Biochemist: How does a small helical binder cover exposed tryptophans while also satisfying the charges and backbone groups around them? That is the problem at this site on a PemK/MazF family toxin from Rotaria sordida.

Target: MRAKISIKHIYAAGDLATMFIYNLGKKLRPVVILSSSMHNKLRGARLIIAPLSSKPSNTALHQFAINPTDTLYEQVLKQKSNILFDYSAMIPPSYVKPTYDGLNEATLEATLIWWRWCINSILVAD

Starting binder: SPELFAFLSAVAADGSAASKAFLVKQLKALEKNPDDIELLRREIREFVAENPQPEKARAILKGL

Predicted structure:
């Protein structure tokens, strides 16, 4: 008997996906994958994601601006949108649908650097 | 410092190419030398002088 190896989609950091948010109605929202493919390929691993919002924030804390030109194919975002790191979550991969677009390399690097600083600002003892 | 973080947060949310380039440069420099705050303050003053910044970012800068 010949076993067929099934290859699951493995999300990478910077990938854009869509997600249903039941508590806010049945609405698809863009999210960015923040967790690395090395983590995401592990059996049972949850994704770390953050949503994007095109509505400006008065305080601008824990956010990072993404223009459509910061993405590889400009097919997901239609206008400037901010990654909302304070709304990040760990979720099963089944909760998101891939868009096959993602942040370009320079934008991903900047995103992850700023995310680390946001996390540090929350966790640093007073 | 909270004022410094607030300024960098405003830069991160701005979305202009100049703001993104500045943010990446300064955060990379801080990763190498996290205690060099005076150099960062000087770089911020130069960035603001060279770029027409939103009034929000300029207001935060007054607290630095």
């Amino acid at each position: 008997m010949r076993a067929k190896i099934s290859i699951k989609h493995i999300y990478a950091a910077g990938d854009l996906a869509t997600m249903f948010i039941y508590n806010l109605g049945k609405k698809l929202r863009p999210v960015v994958i923040l967790s690395s493919s090395m983590h995401n390929k592990l059996r049972g691993a949850r994704l770390i994601i953050a949503p994007l919002s095109s509505k400006p924030s008065n305080t601008a804390l824990h956010q990072f601006a993404i223009n459509p030109t910061d993405t590889l194919y400009e097919q997901v975002l239609k206008q400037k949108s901010n990654i909302l790191f304070d709304y990040s979550a760990m979720i099963p991969p089944s909760y998101v649908k891939p868009t096959y677009d993602g942040l370009n390399e320079a934008t991903l690097e900047a995103t992850l650097i700023w995310w680390r600083w946001c996390i540090n600002s929350i966790l640093v003892a007073d | 410092s909270p004022e410094l973080f607030a300024f960098l947060s405003a830069v991160a949310a701005d979305g202009s190419a100049a703001s993104k380039a500045f943010l990446v440069k300064q955060l990379k420099a801080l990763e190498k030398n996290p205690d060099d705050i005076e150099l960062l303050r000087r770089e911020i003053r130069e960035f603001v002088a060279e770029n027409p910044q939103p009034e929000k970012a300029r207001a935060i800068l007054k607290g630095l």

Structural biologist: However plausible they sound, these structures and binding effects are computed, not measured. Swaps are always in the binder, and the residues they touch are the target's.

Biochemist: What about the mutant with F5M, A12H, K28L and L30F?

Structural biologist: Phe5 lies against Leu61, His62, Trp114, Cys118 and Ser121. Ala12 touches Trp114 and hydrogen-bonds to Ala65, backbone to backbone. Lys28 pairs with Glu109 and touches Ile113, while Leu30 meets Trp117. The mutant comes out far behind in the prediction. It has no reliable pose, and no single swap can be blamed.

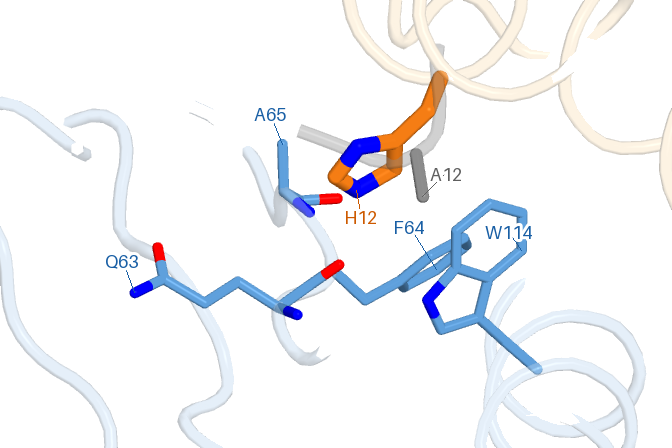
A12H near target Phe64, Ala65 and Trp114; close-ups show old side chains gray, new ones orange and target residues blue. Throughout, dashed lines are the polar contacts of just the one model drawn; only those that persist from model to model count as bonds in the text.

Biochemist: And S9L, A12V, D14W and K28A?

Structural biologist: Ser9 touches Leu61 and Trp114, Asp14's backbone bonds to Lys80, and Ala12 and Lys28 sit as before. Predicted affinity is much lower, with no convincing complex. Crowding or the missing salt bridge might contribute.

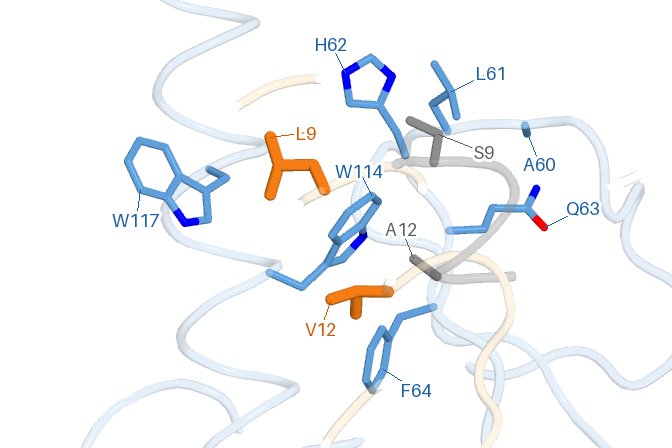
A12V and S9L near target Leu61, Phe64 and Trp114.

Biochemist: L27A by itself?

Structural biologist: Leu27, in the second helix, rests on Ile113, Trp114 and Trp117. The swap is predicted to be very harmful. The binder finds no dependable position, probably because a methyl group leaves that hydrophobic patch uncovered.

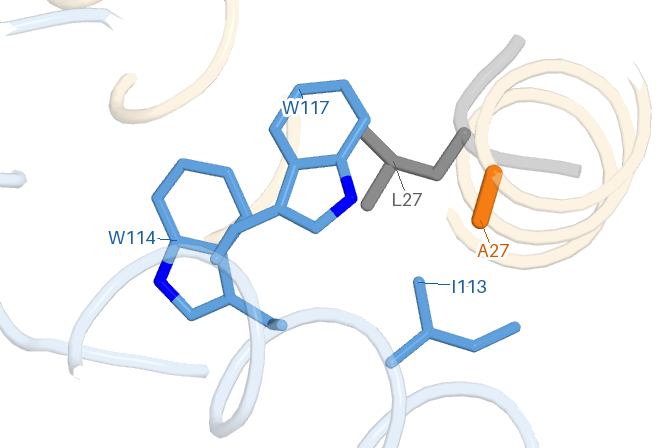
L27A beside target Ile113, Trp114 and Trp117.

Biochemist: What does S9A do?

Structural biologist: Ser9 holds a hydroxyl near Leu61 and Trp114. This mutant is more likely to bind, by the model, and becomes the running best. Alanine keeps the same partners, but presumably suits their nonpolar surfaces, and the first helix, better.

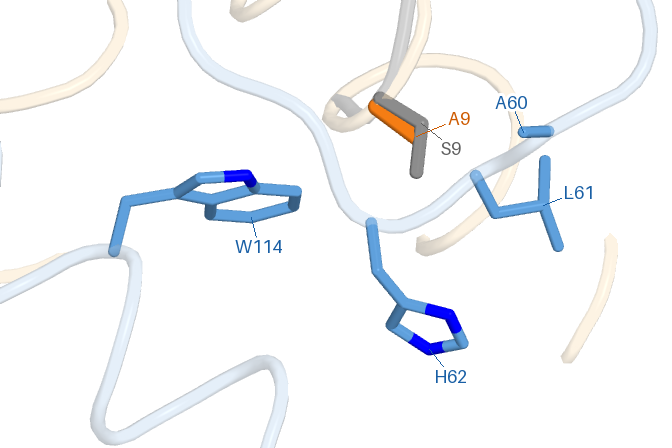
S9A beside target Leu61 and Trp114.

Biochemist: Suppose we add F5Q, A13E, L23N and K56R.

Structural biologist: Phe5 covers the patch around Trp114, and Leu23 touches Phe64 and Trp114. Ala13's backbone bonds to Lys80, and Lys56 bonds to the backbone of Asn58. The result is far inferior by the score, without a trustworthy pose. Making hydrophobic contact residues polar is a plausible cause.

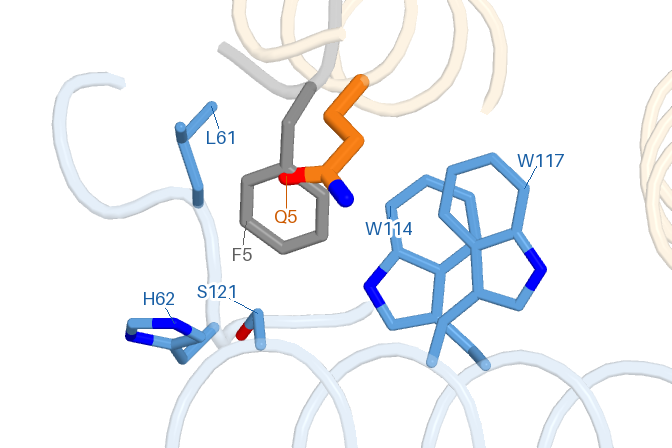
F5Q near target Leu61, His62 and Trp114.

Biochemist: L39K?

Structural biologist: Leu39, in the third helix, has no lasting target contact. Predicted affinity is about the same. Lysine stays clear too, and the swap is not kept.

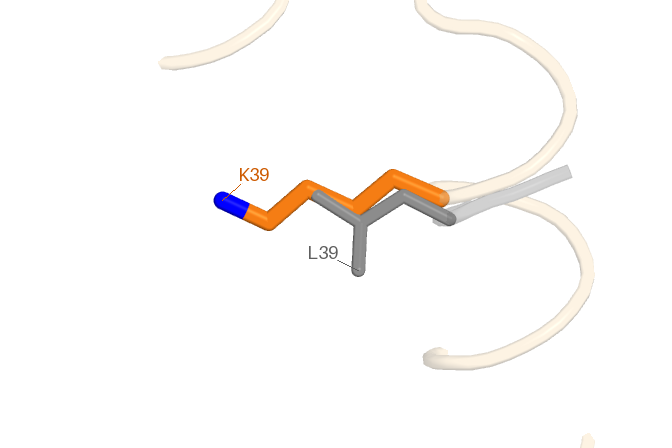
L39K, with no target residue close enough to draw.

Biochemist: How about the isomer swap L23I?

Structural biologist: Leu23 nestles against Phe64 and Trp114. The mutant comes out behind in the prediction. Isoleucine only grazes Phe64 and loses Trp114, although binder Ala12 now reaches Phe64. Branching nearer the backbone probably fits this spot less well.

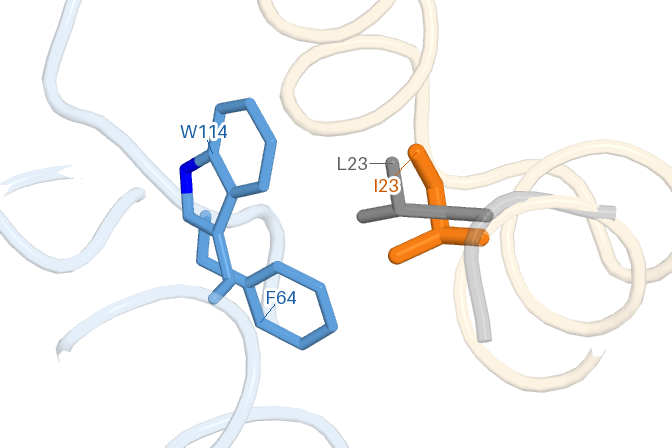
L23I beside target Phe64 and Trp114.

Biochemist: And A12Y?

Structural biologist: Ala12 sits on Trp114, with its backbone bonded to Ala65. By the model, the mutant is far less likely to bind, and its placement is uncertain. So close a backbone approach probably leaves no room for a ring.

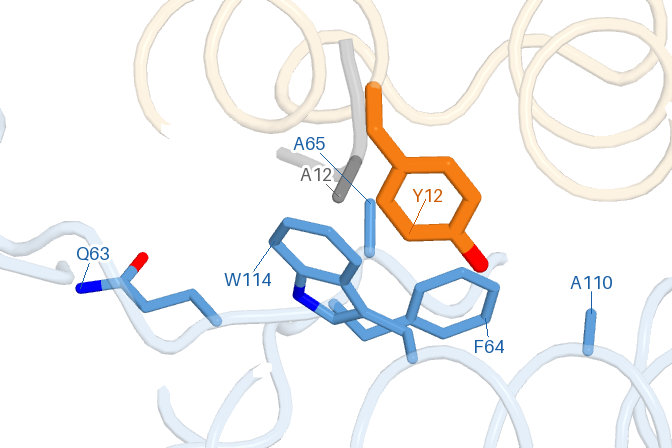
A12Y among target Phe64, Ala65 and Trp114.

Biochemist: What happens with L27F?

Structural biologist: Leu27 spans Ile113, Trp114 and Trp117. Predicted affinity is much lower, and no credible pose emerges. Since alanine also does badly, the site seems to need leucine's size and shape as well as its hydrophobicity.

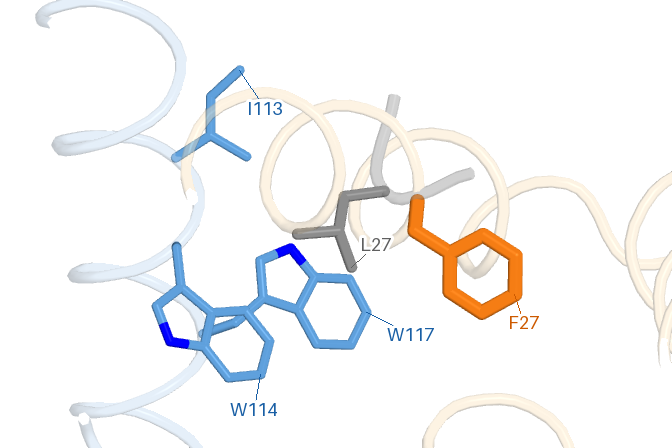
L27F against target Ile113, Trp114 and Trp117.

Biochemist: F5Q on its own?

Structural biologist: Phe5 contacts Leu61, His62, Trp114 and Ser121. The swap is predicted to be harmful. Glutamine makes no persistent contact, suggesting that an amide cannot replace the ring's broad nonpolar face. Binder Lys56 also loses its hydrogen bond, though Leu8 gains Trp117 and Val24 gains Ile113.

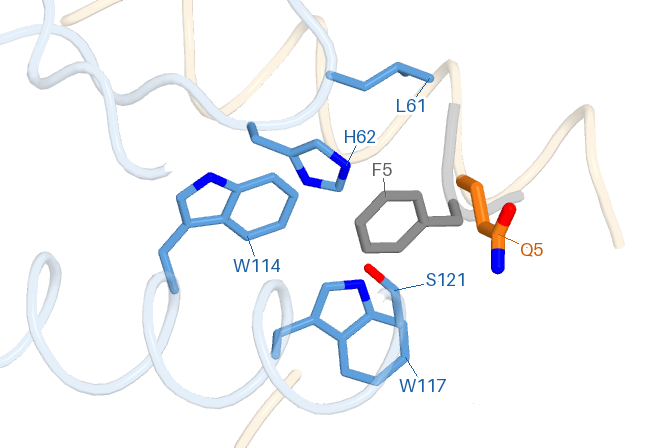
F5Q beside target Leu61, His62, Trp114 and Ser121.

Biochemist: Now P2R, A13L, L39K and P52F together.

Structural biologist: Of the old residues, only Ala13 steadily engages the target, through its backbone bond to Lys80. The mutant is superior by the score, so all four swaps enter the running best. Leu13 keeps that bond and reaches Asn58, Ala60 and Gln63, while the other three stay unengaged. Binder Phe5 gains Trp117, Ala12 gains Phe64, and Lys56 loses its bond. Leucine's extra surface may explain the gain, but it is never tested alone.

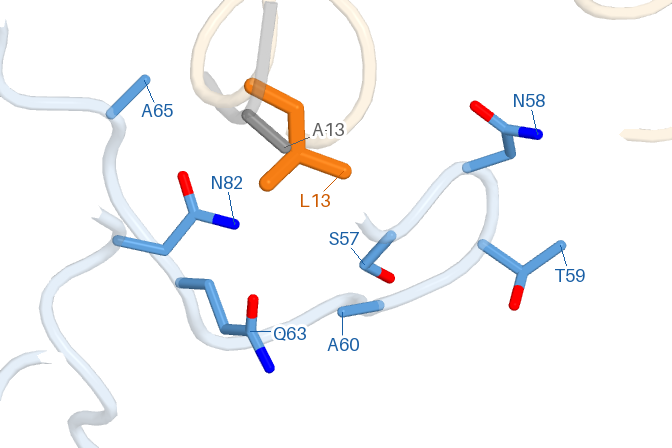
A13L near target Asn58, Ala60 and Gln63.

Biochemist: What of the charge reversal R58E?

Structural biologist: Binder Arg58, in the fourth helix, has no stable partner on the target. The swap is predicted to be harmless, but no improvement, and is left out. Glutamate finds no partner either.

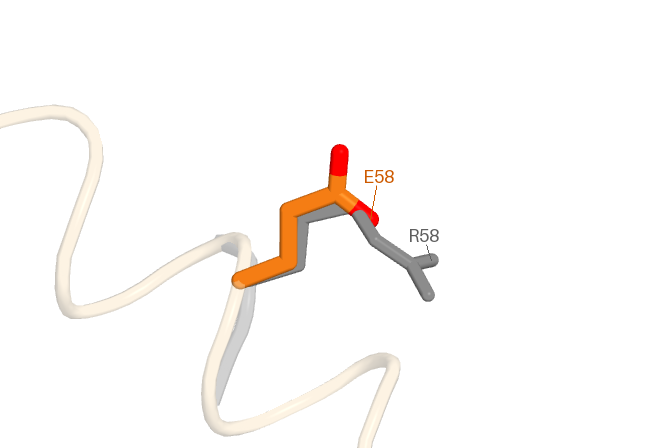
R58E, with no target residue close enough to draw.

Biochemist: V24Y?

Structural biologist: Val24 faces Ala110. This mutant falls far behind in the prediction. Tyrosine touches Glu109, Ala110 and Ile113, but binder Lys28 loses its salt bridge to Glu109. The ring may displace that pairing, costing more than its added contacts return.

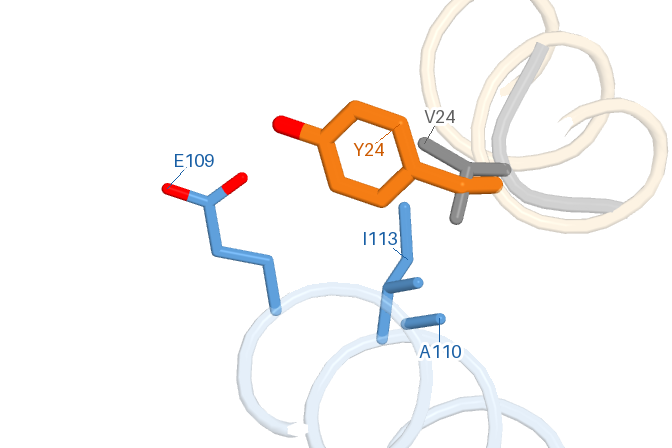
V24Y against target Glu109, Ala110 and Ile113.

Biochemist: Take L8M, A12F, L27W and E31Q.

Structural biologist: Leu8 touches Trp114, Ala12 and Leu27 occupy their usual sites, and Glu31 forms a salt bridge with Arg116. The combination is far inferior by the score and has no settled pose. That fits the earlier trouble with rings at binder positions 12 and 27, without isolating either.

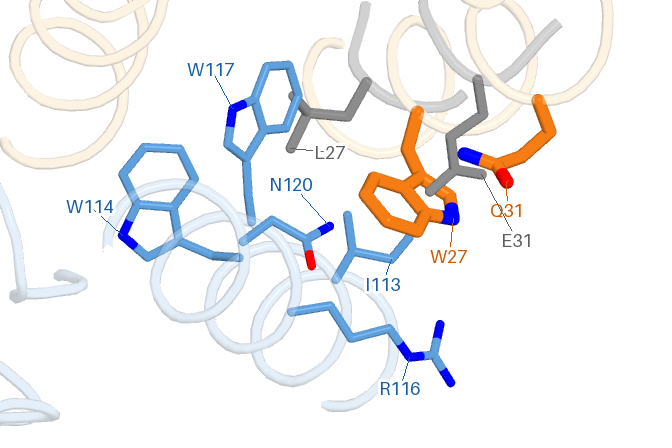
L27W and E31Q near target Trp114, Arg116 and Trp117.

Biochemist: And A9I, A12P, D14N and L27K?

Structural biologist: Ala9, Ala12 and Leu27 all meet Trp114, and Asp14's backbone bonds to Lys80. Binding is much less likely, by the model, which cannot place the binder reliably. Proline in a helix and charge in a hydrophobic patch are both suspects.

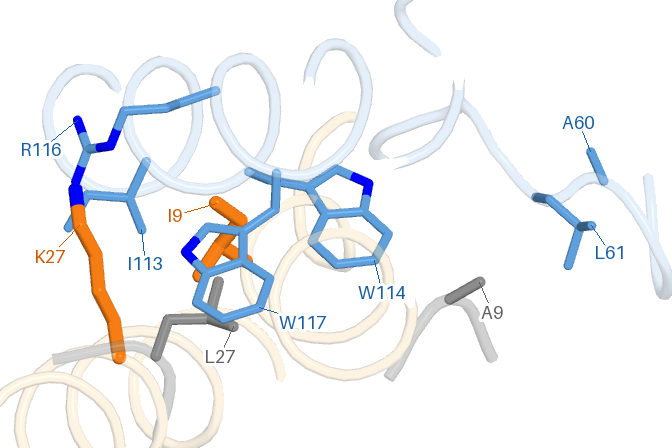
L27K and A9I near target Leu61, Trp114 and Trp117.

Biochemist: L64F, at the binder's tail?

Structural biologist: Leu64 makes no regular contact. The mutant comes out about level in the prediction and is not adopted. The ring likewise finds nothing to hold on the target.

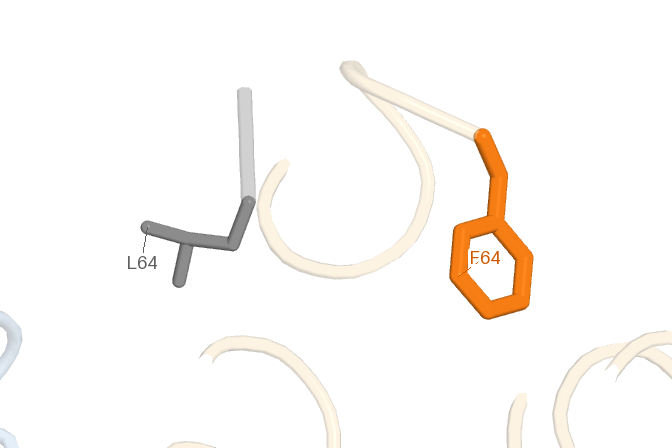
L64F, with no target residue close enough to draw.

Biochemist: What does L30F do alone?

Structural biologist: Leu30 leans on Trp117. Predicted affinity is much higher, making this the running best. Phenylalanine keeps that partner, perhaps covering the indole more fully. Binder Leu8 gains Trp117 and Lys20 settles against Asp70 and Thr107, while Leu23 leaves Trp114. The first mutant included this swap, so its companions there probably masked the benefit.

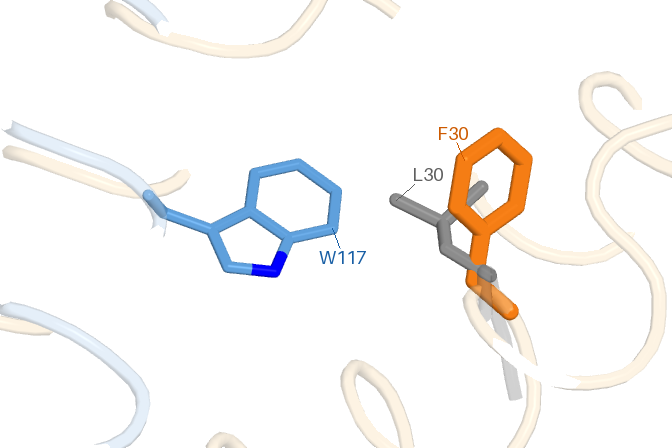
L30F beside target Trp117.

Biochemist: K20P?

Structural biologist: Lys20 runs along Phe64, Thr107 and Ala110, pairs with Asp70 and hydrogen-bonds to Ala65's backbone. The swap is predicted to be severely harmful, leaving no well-defined complex. Proline cannot supply lysine's charge or hydrogen bond, and may distort the second helix.

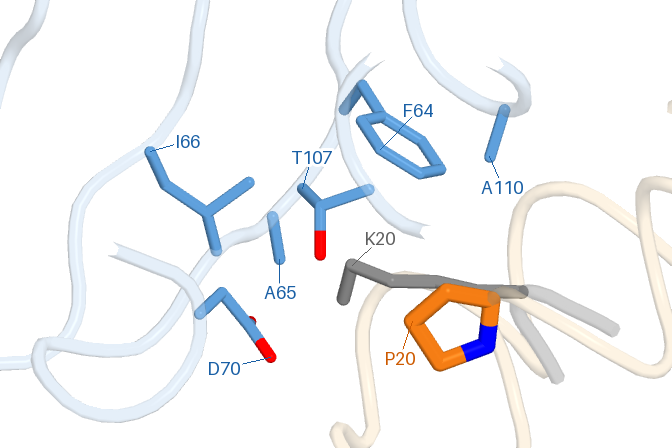
K20P among target Phe64, Ala65, Asp70 and Thr107.

Biochemist: How about R2L, L13G, V24L and K28F?

Structural biologist: Arg2 just brushes Val124, Ala125 and Asp126. Leu13 touches Ala60 and Gln63, with its backbone bonded to Lys80. Val24 meets Glu109 and Ala110, and Lys28 pairs with Glu109 beside Ile113. The mutant trails far behind in the prediction, with no believable pose. Lost packing and the lost salt bridge could both matter.

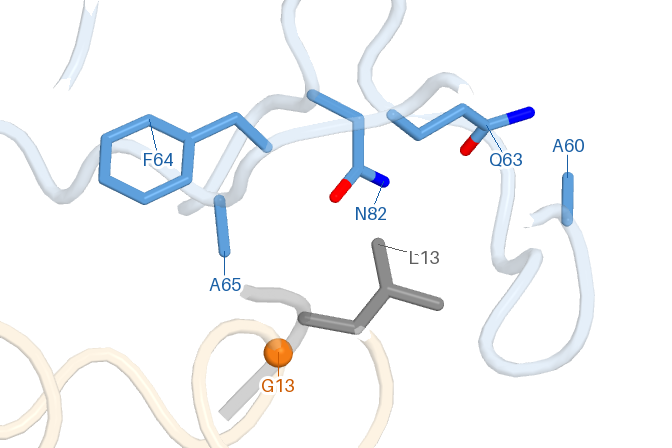
L13G near target Ala60 and Gln63.

Biochemist: Which design is best overall?

Structural biologist: The one carrying P2R, S9A, A13L, L30F, L39K and P52F. It is far superior to the start by the score, with a confidently modelled interface.

Final binder: SRELFAFLAAVALDGSAASKAFLVKQLKAFEKNPDDIEKLRREIREFVAENFQPEKARAILKGL

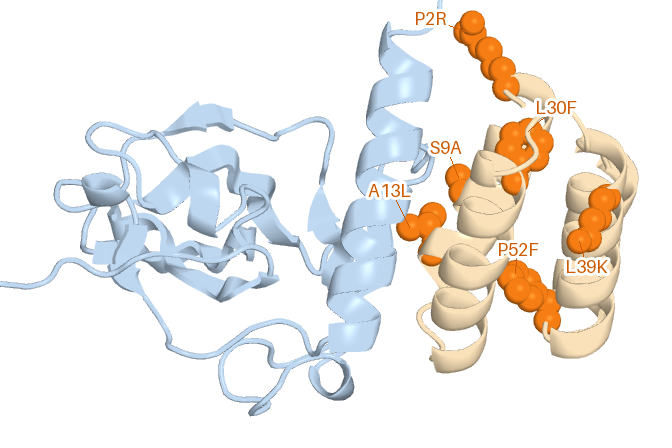
The final complex, with the target pale blue, the binder pale orange and side chains that differ from the start as orange spheres.

Biochemist: So what does this target want from a binder?

Structural biologist: The predictions favor a closely fitted hydrophobic face over target Trp114, Trp117 and Phe64. On the binder, that means phenylalanine at 5 and 30, leucine at 23 and 27, alanine at 9 and 12, and a compact valine at 24. Leu8 and Leu13 extend that face, though neither is tested alone.

Around it, the favored design pairs binder Lys20, Lys28 and Glu31 with target Asp70, Glu109 and Arg116, and the backbone of binder residues 12, 13 and 15 bonds to target Ala65, Lys80 and Asn67. Only Lys20 among those charges is swapped alone, and only to proline, so their individual worth is uncertain.

The predictions disfavor rings at binder positions 12, 24 and 27, alanine at 27, isoleucine at 23, glutamine at 5 and proline at 20. Single swaps away from the interface change little.